Tuning a nanobody against a fungal EthD domain protein

The target is an EthD domain-containing protein from the fungal class Eurotiomycetes. The site of interest spans a helical surface and the strand and loops beside it, and the binder is a 122-residue nanobody.

Target sequence: MASTKIVTVVAYPSTTKDGQPARFDMDYYLKTHMGELIERDWRPFGMRKWTVESFPSELSLTGQTPPYIAAATIEWDNIDDFKNALTKGSEASAKDVANYTNVTPEIIIGKVTGSSAA

Starting nanobody sequence: EVQLVESGGRLVRTGGSLRLSCAASGHLPYINMFGWFRQAPGKEREVVAAIDTIRGNTWHADSVKGRFTISRDNAKNTVYLQMNSLKPEDTAVYYCAAAFVGSLLNSDYAYWGQGTQVTVSS

The predicted pose of the binder on its target:
Amino acid sequence: MASTKIVTVVAYPSTTKDGQPARFDMDYYLKTHMGELIERDWRPFGMRKWTVESFPSELSLTGQTPPYIAAATIEWDNIDDFKNALTKGSEASAKDVANYTNVTPEIIIGKVTGSSAA
Amino acid sequence: EVQLVESGGRLVRTGGSLRLSCAASGHLPYINMFGWFRQAPGKEREVVAAIDTIRGNTWHADSVKGRFTISRDNAKNTVYLQMNSLKPEDTAVYYCAAAFVGSLLNSDYAYWGQGTQVTVSS
């Protein structure tokens, strides 16, 4: 019987607040931000699996620029673990955001309410 | 951590105007929403206005729509509430608050200022 898990989606808009194109350094994000800083600073608070998605324009079914250029999906056993990581483990990672993007990440918190084996 | 410091609350007459300020500092890149809340004596704390940090979209409660305007100065990390056409019903302690996610729910705000008193006299 699977327990209910919390998911956080950290999504990067494809445009800035004032309408300029987003820039996103995926290699830096994966290697340094996620692979070093978040692993070091969030894993101890209970971060489980994470995945990172990109949303390239060539995969758009509408021909329009996707509303997000990238996202990280992160699993947690409960919401308090995520809140602790944000409040207690985010000094370095918060400063690091400007090193890979010019947009503010949007954070969406959800519950995993279903899945399939395949 | 995020720190929020409100200022500008005072006594004003009915029909008057007042601007509240909230200086924000700390780990701001993860903050997705700022809100102004108020609590009148004997009442529950209620959201008055909110602004997201992603696209700058705003929301205002129906009771203040057209009279109050939330805004943000990104360069100074300051959130404002311009309050016009004040009524005695607007008398309350006003709080600045910040959330990691977009929400209007009191319980989703992780950081709160100490509050600033606004009193509107007849």

Residues are numbered sequentially along each chain, without an antibody numbering scheme. The starting binder uses all three of its binding loops. CDR1 lies against the helical surface around target Ala94, CDR2 touches target Thr104 and Glu106, and CDR3 covers target Leu86, Thr87, Ile107 and Ile109.

Each trial mutates the template, meaning the best design so far, and is judged against it. All structures and outcomes here are computed, not measured, and may be mistaken.

1. F100E replaces a CDR3 phenylalanine that rests on target Leu86 and Thr87. With F100E, the binder likely ranks far below the template. The variant has no reliable modelled position on the target. A plausible reason is that glutamate removes the ring's nonpolar surface and puts a charge against a leucine. Phe100 stays.

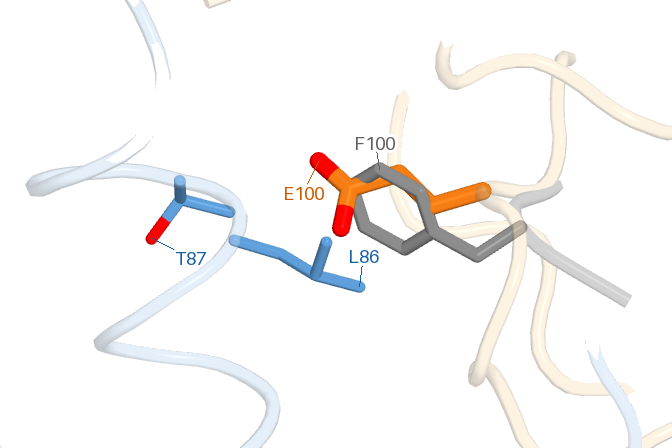
F100E near target Leu86 and Thr87, with the variant laid onto the earlier design's pose, the old side chain in gray, the new one in orange and target residues in blue. Only one of the repeated predictions is pictured each time, with dashes for its possible hydrogen bonds; only those that persist from model to model count as bonds in the text.

2. G102K puts a long, positively charged side chain on a CDR3 glycine that has no lasting contact with the target. The binder ends up with far better predicted binding. Lys102 forms a salt bridge with target Glu106, which suggests that it adds an attraction where glycine had nothing to offer. G102K joins the template.

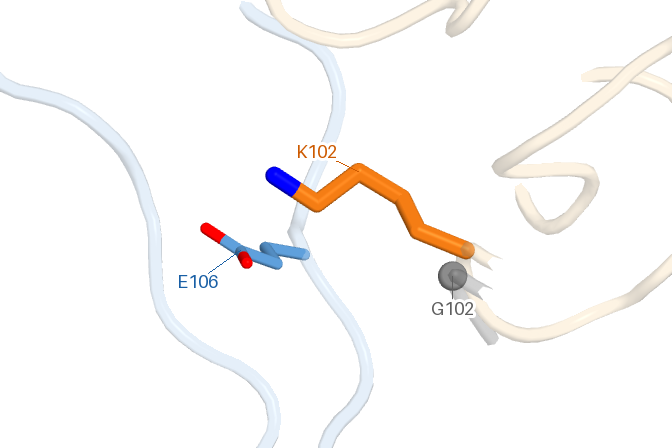
G102K beside target Glu106.

3. F100Y adds a hydroxyl to the CDR3 ring lying on target Leu86 and Thr87. The F100Y variant is predicted to bind less strongly. Tyr100 keeps Leu86 but loses Thr87, while binder Tyr30 picks up target Pro105. The polar tip may shift the ring out of a close fit, and the template is unchanged.

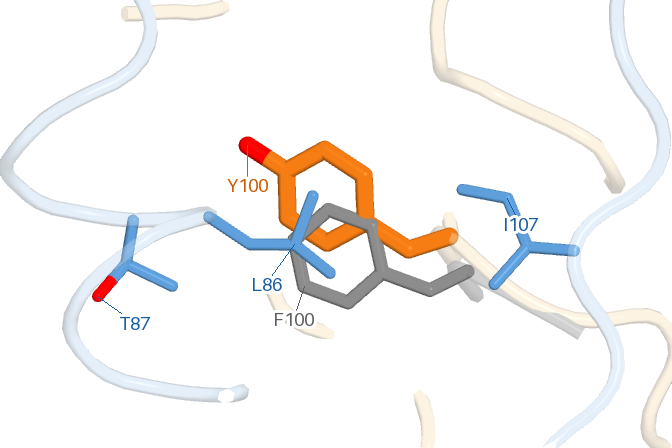
F100Y with target Leu86, Thr87 and Ile107.

4. P29L/R55H changes a CDR1 proline that sits against target Ala94 and Val97, and a CDR2 arginine that only grazes target Pro13, Lys17, Pro67 and Glu106. Against the target, this variant is predicted to perform far worse than the template. No dependable complex emerges, so the contacts cannot show which mutation is responsible. Neither is kept.

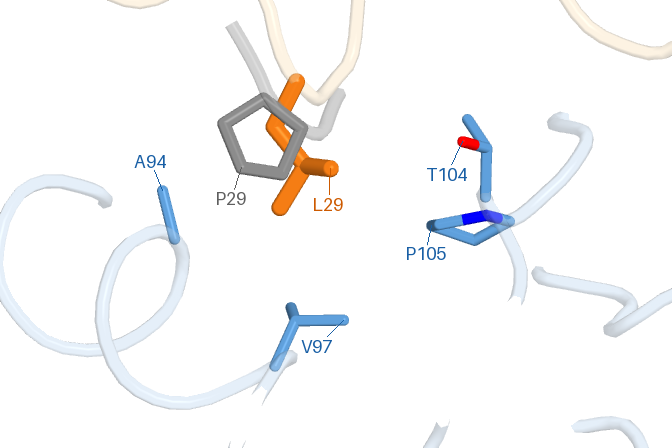
P29L with target Ala94, Val97, Thr104 and Pro105.

5. N32R alters the CDR1 asparagine that hydrogen bonds to the backbone of target Pro105 and Ile107 and leans on Glu106. For the N32R variant, the computed strength of binding shrinks sharply. The binder can no longer be placed with confidence. Arginine is probably too long for a spot where a short amide meets the target's main chain, and Asn32 remains.

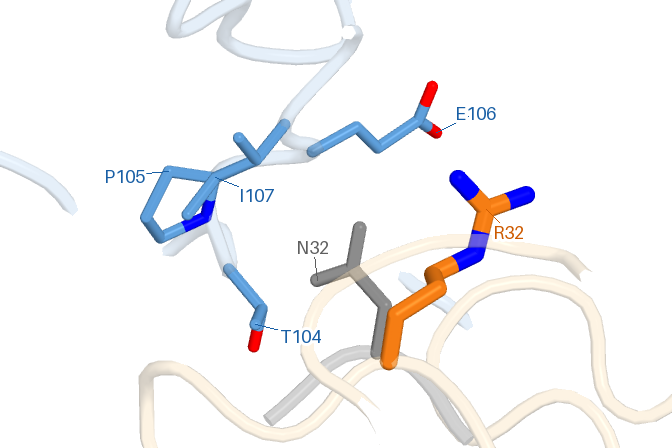
N32R alongside target Thr104 through Ile107.

6. V101F enlarges a CDR3 valine nestled against target Ile107 and Ile109. As a result of V101F, much predicted affinity is lost. Phe101 keeps both isoleucines and reaches target Phe82 and Lys83. Binder Tyr30 adds target Val97 and Pro105, and the backbone of binder Thr53 bonds to target Lys17. However, binder His27 leaves target Glu91 and Ala94, and binder Pro29 also leaves Ala94. The larger ring seems to tilt the nanobody, pulling part of CDR1 off the helix. Val101 is retained.

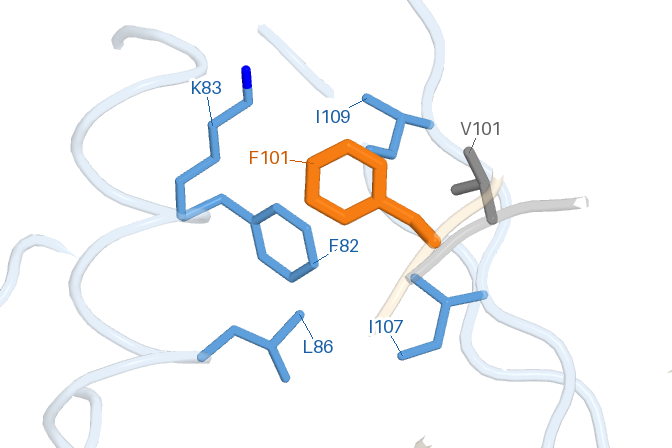
V101F among target Phe82, Lys83, Leu86, Ile107 and Ile109.

7. F100M swaps the CDR3 ring on target Leu86 and Thr87 for a flexible nonpolar chain. With F100M, the binder likely ranks far below the template. Met100 touches only Leu86, and binder Tyr30 loses target Trp42 and Ile107 while gaining Pro105. Taken with the glutamate and tyrosine variants, this suggests that both the shape and the nonpolar character of phenylalanine matter. The mutation is dropped.

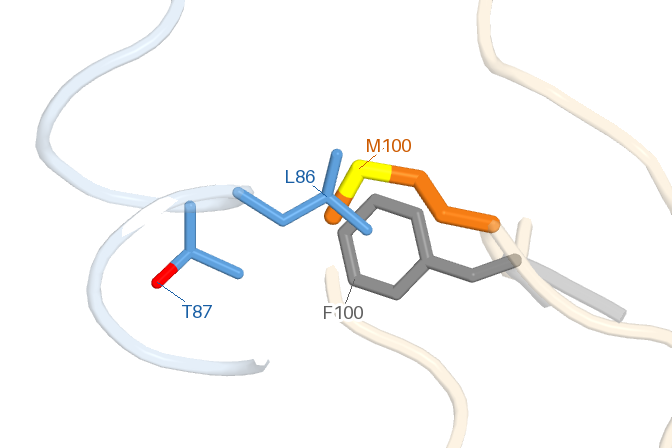
F100M next to target Leu86 and Thr87.

8. I54W puts tryptophan in place of a CDR2 isoleucine that contacts target Thr104 and Glu106. The binder ends up binding far worse in the prediction. It finds no convincing fit on the target, perhaps because the broad indole cannot enter a space that suits isoleucine. Ile54 stays.

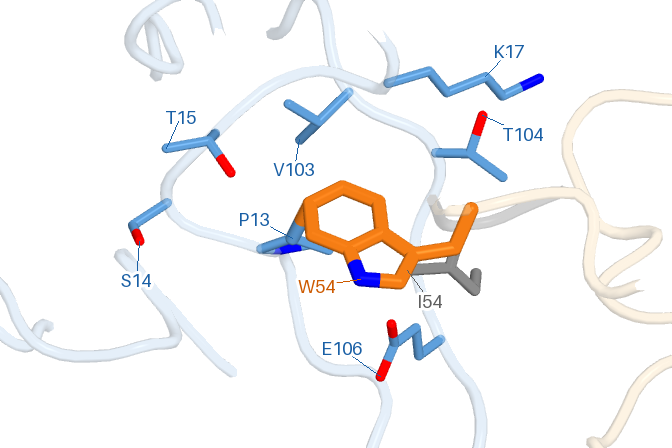
I54W with nearby target residues, including Pro13, Lys17, Thr104 and Glu106.

9. N32D turns the CDR1 amide that bonds to the backbone of target Pro105 and Ile107 into a carboxylate of similar size. The N32D variant is expected to bind much less strongly. Its placement on the target is uncertain. Aspartate's side chain cannot donate a hydrogen bond to a backbone carbonyl, and its charge would sit near target Glu106, so matching size is apparently not enough. The template keeps Asn32.

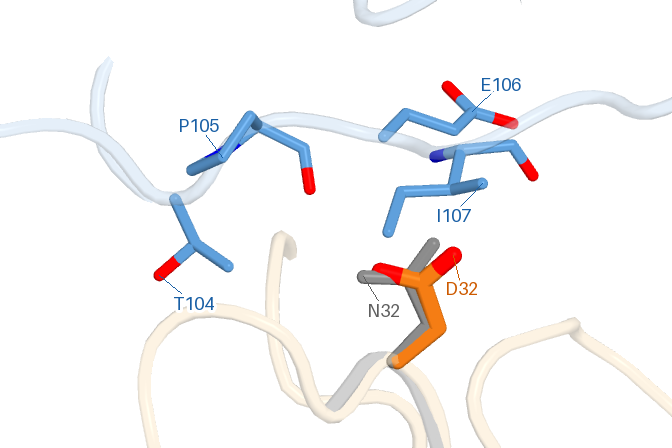
N32D, laid onto the earlier design's pose, with target Thr104 through Ile107.

10. G56D/Y109F changes a CDR2 glycine that just brushes target Lys17, and a CDR3 tyrosine with no consistent target contact. Against the target, this variant is predicted to perform better than the template. Asp56 forms a salt bridge with Lys17, and binder Arg55 now hydrogen bonds to the backbone of target Thr15 and Thr16. Lys17 also loses contact with binder Asn74 and comes near the like charge of binder Arg72. Binder Phe109 still makes no steady contact, so G56D is the likelier contributor, although neither mutation is tested alone. Both are carried forward.

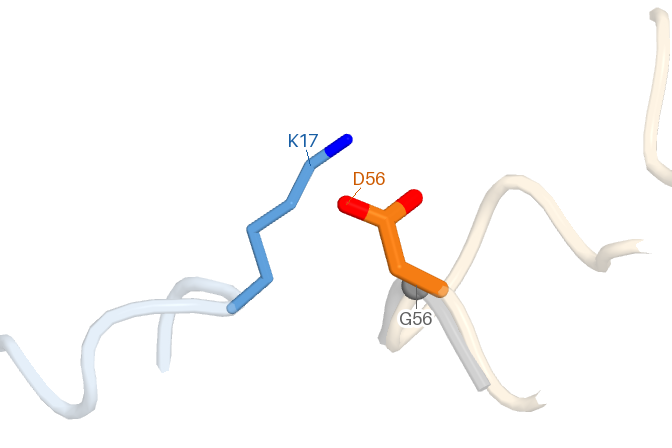
G56D beside target Lys17.

11. P29L/R55L replaces the CDR1 proline on target Ala94 and Val97, and the CDR2 arginine now bonded to target Thr15 and Thr16. For this variant, the expected strength of binding shrinks. Leu29 keeps the proline's partners, while Leu55 only skims the target's Thr15 to Lys17 loop. Binder Tyr30 loses target Trp42 and Ser93, including its hydrogen bond, though binder Ile54 gains target Pro13. Crowding in CDR1, the missing arginine bonds or both could be the cause. The pair is set aside.

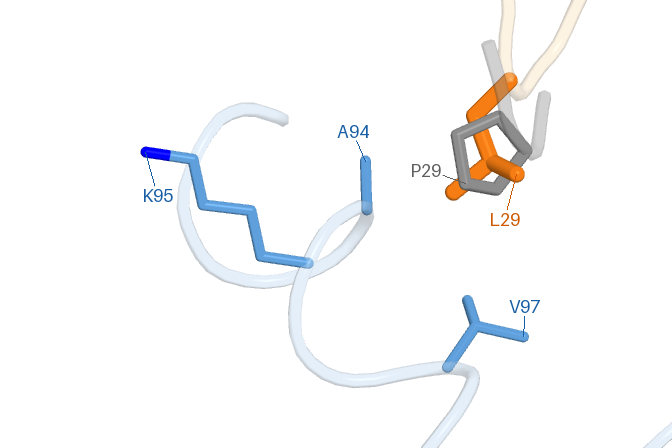
P29L with target Ala94, Lys95 and Val97.

12. N32F puts an aromatic ring where the CDR1 asparagine bonds to the backbone of target Pro105 and Ile107. As a result of N32F, a great deal of modelled affinity is lost. No trustworthy bound arrangement appears. Like the arginine and aspartate results, this points to a need for a compact, neutral group that can hydrogen bond. Asn32 is kept.

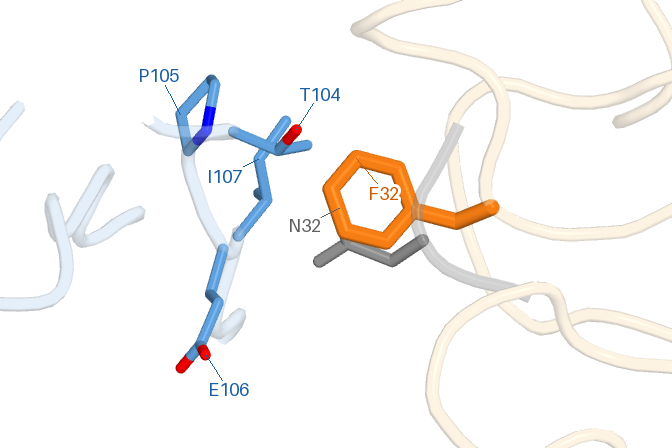
N32F alongside target Thr104 through Ile107.

13. P29A trims the CDR1 proline on target Ala94 and Val97 to alanine. With P29A, the binder likely ranks above the template. Ala29 touches the same residues, and the only addition is in another loop, where binder Asp56 now also rests against target Lys17. The contacts do not clearly explain the gain, though alanine may free the backbone without adding bulk. P29A enters the template.

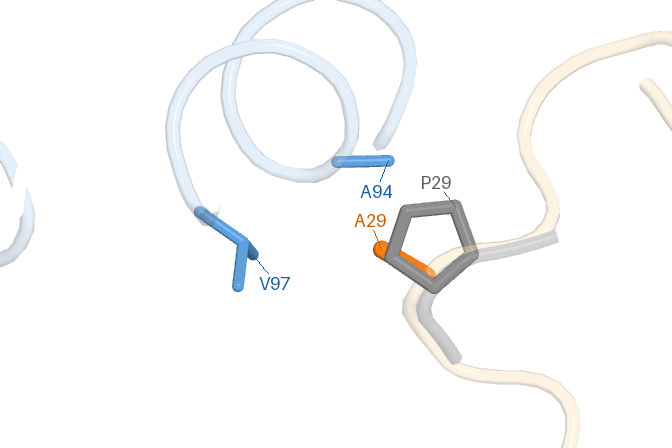
P29A next to target Ala94 and Val97.

14. Y30N shortens a CDR1 tyrosine that lies among target Trp42, Leu86, Ser90, Ser93, Ala94 and Ile107 and hydrogen bonds to Ser93. The binder ends up with far worse predicted binding and no well-defined place on the target. Asparagine is presumably too short and polar to fill the space the ring occupies. Tyr30 remains.

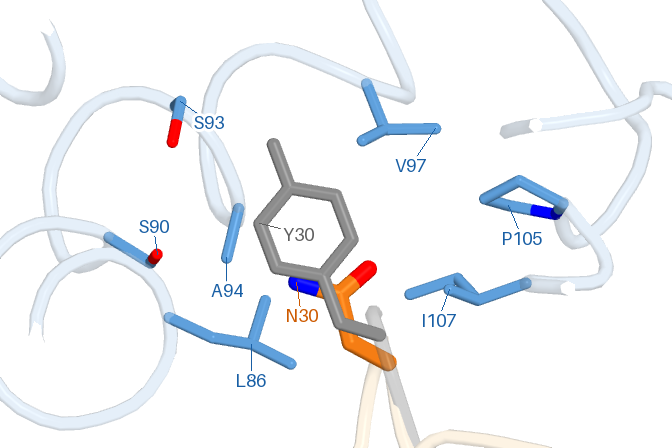
Y30N among target residues including Leu86, Ser90, Ser93, Ala94 and Ile107.

15. R55T replaces the CDR2 arginine that hydrogen bonds to the backbone of target Thr15 and Thr16 and to the Thr15 side chain. The R55T variant is predicted to bind less strongly. Thr55 makes only glancing contact with target Lys17 and seems too short to reach the arginine's partners. Losing those bonds may therefore explain part of the P29L/R55L result as well. Arg55 stays.

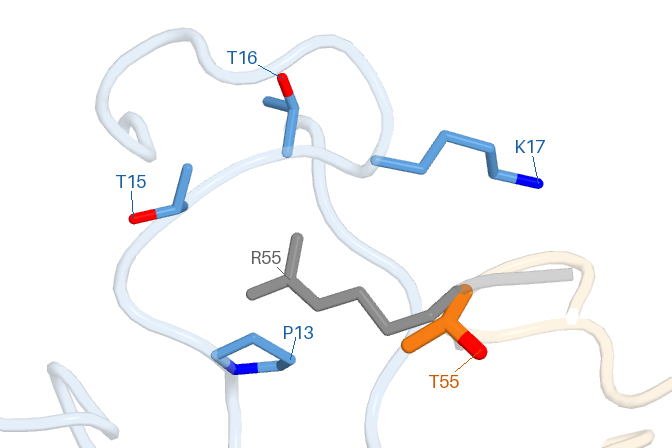
R55T with target Pro13, Thr15, Thr16 and Lys17.

16. I54D places a negative charge where the CDR2 isoleucine meets target Thr104 and Glu106. Against the target, this variant is expected to perform far worse than the template. Asp54 gives up that packing and sits close to the negative Glu106, while binder Tyr30 gains target Pro105. Repulsion and the loss of nonpolar contact probably both contribute. The mutation is not kept.

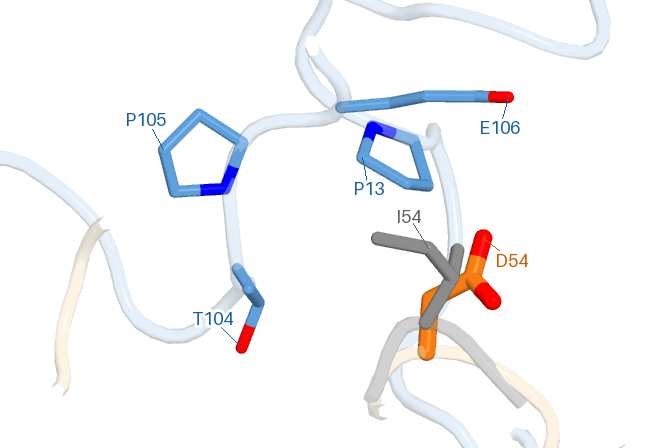
I54D with target Pro13, Thr104, Pro105 and Glu106.

The best design overall is P29A/G56D/G102K/Y109F. It is predicted to bind far better than the starting nanobody, and its interface is modelled with confidence.

Final sequence: EVQLVESGGRLVRTGGSLRLSCAASGHLAYINMFGWFRQAPGKEREVVAAIDTIRDNTWHADSVKGRFTISRDNAKNTVYLQMNSLKPEDTAVYYCAAAFVKSLLNSDFAYWGQGTQVTVSS

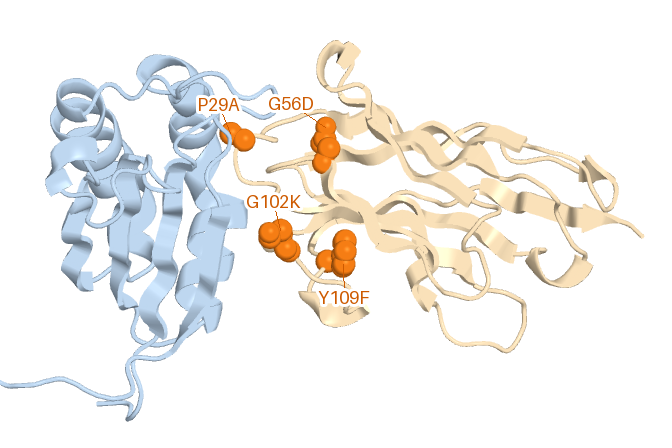
The whole final complex, with the target in pale blue, the binder in pale orange and the side chains that differ from the start as orange spheres.

The predictions favor a binder with a closely fitted core. That means tyrosine at binder position 30, filling the space by target Trp42 and Leu86 and bonding to Ser93, and asparagine at 32, meeting the backbone of target Pro105 and Ile107. It also means phenylalanine at 100 over target Leu86 and Thr87, and compact, branched nonpolar side chains at 54 and 101. At 29, alanine is preferred to proline.

Around that core, the predictions favor complementary charges and hydrogen bonds: binder Lys102 opposite target Glu106, binder Arg55 reaching target Thr15 and Thr16, and probably binder Asp56 opposite target Lys17. They argue against bulky rings at binder positions 32, 54 and 101, negative charge at 32, 54 and 100, arginine at 32, and shorter side chains at 30 and 55.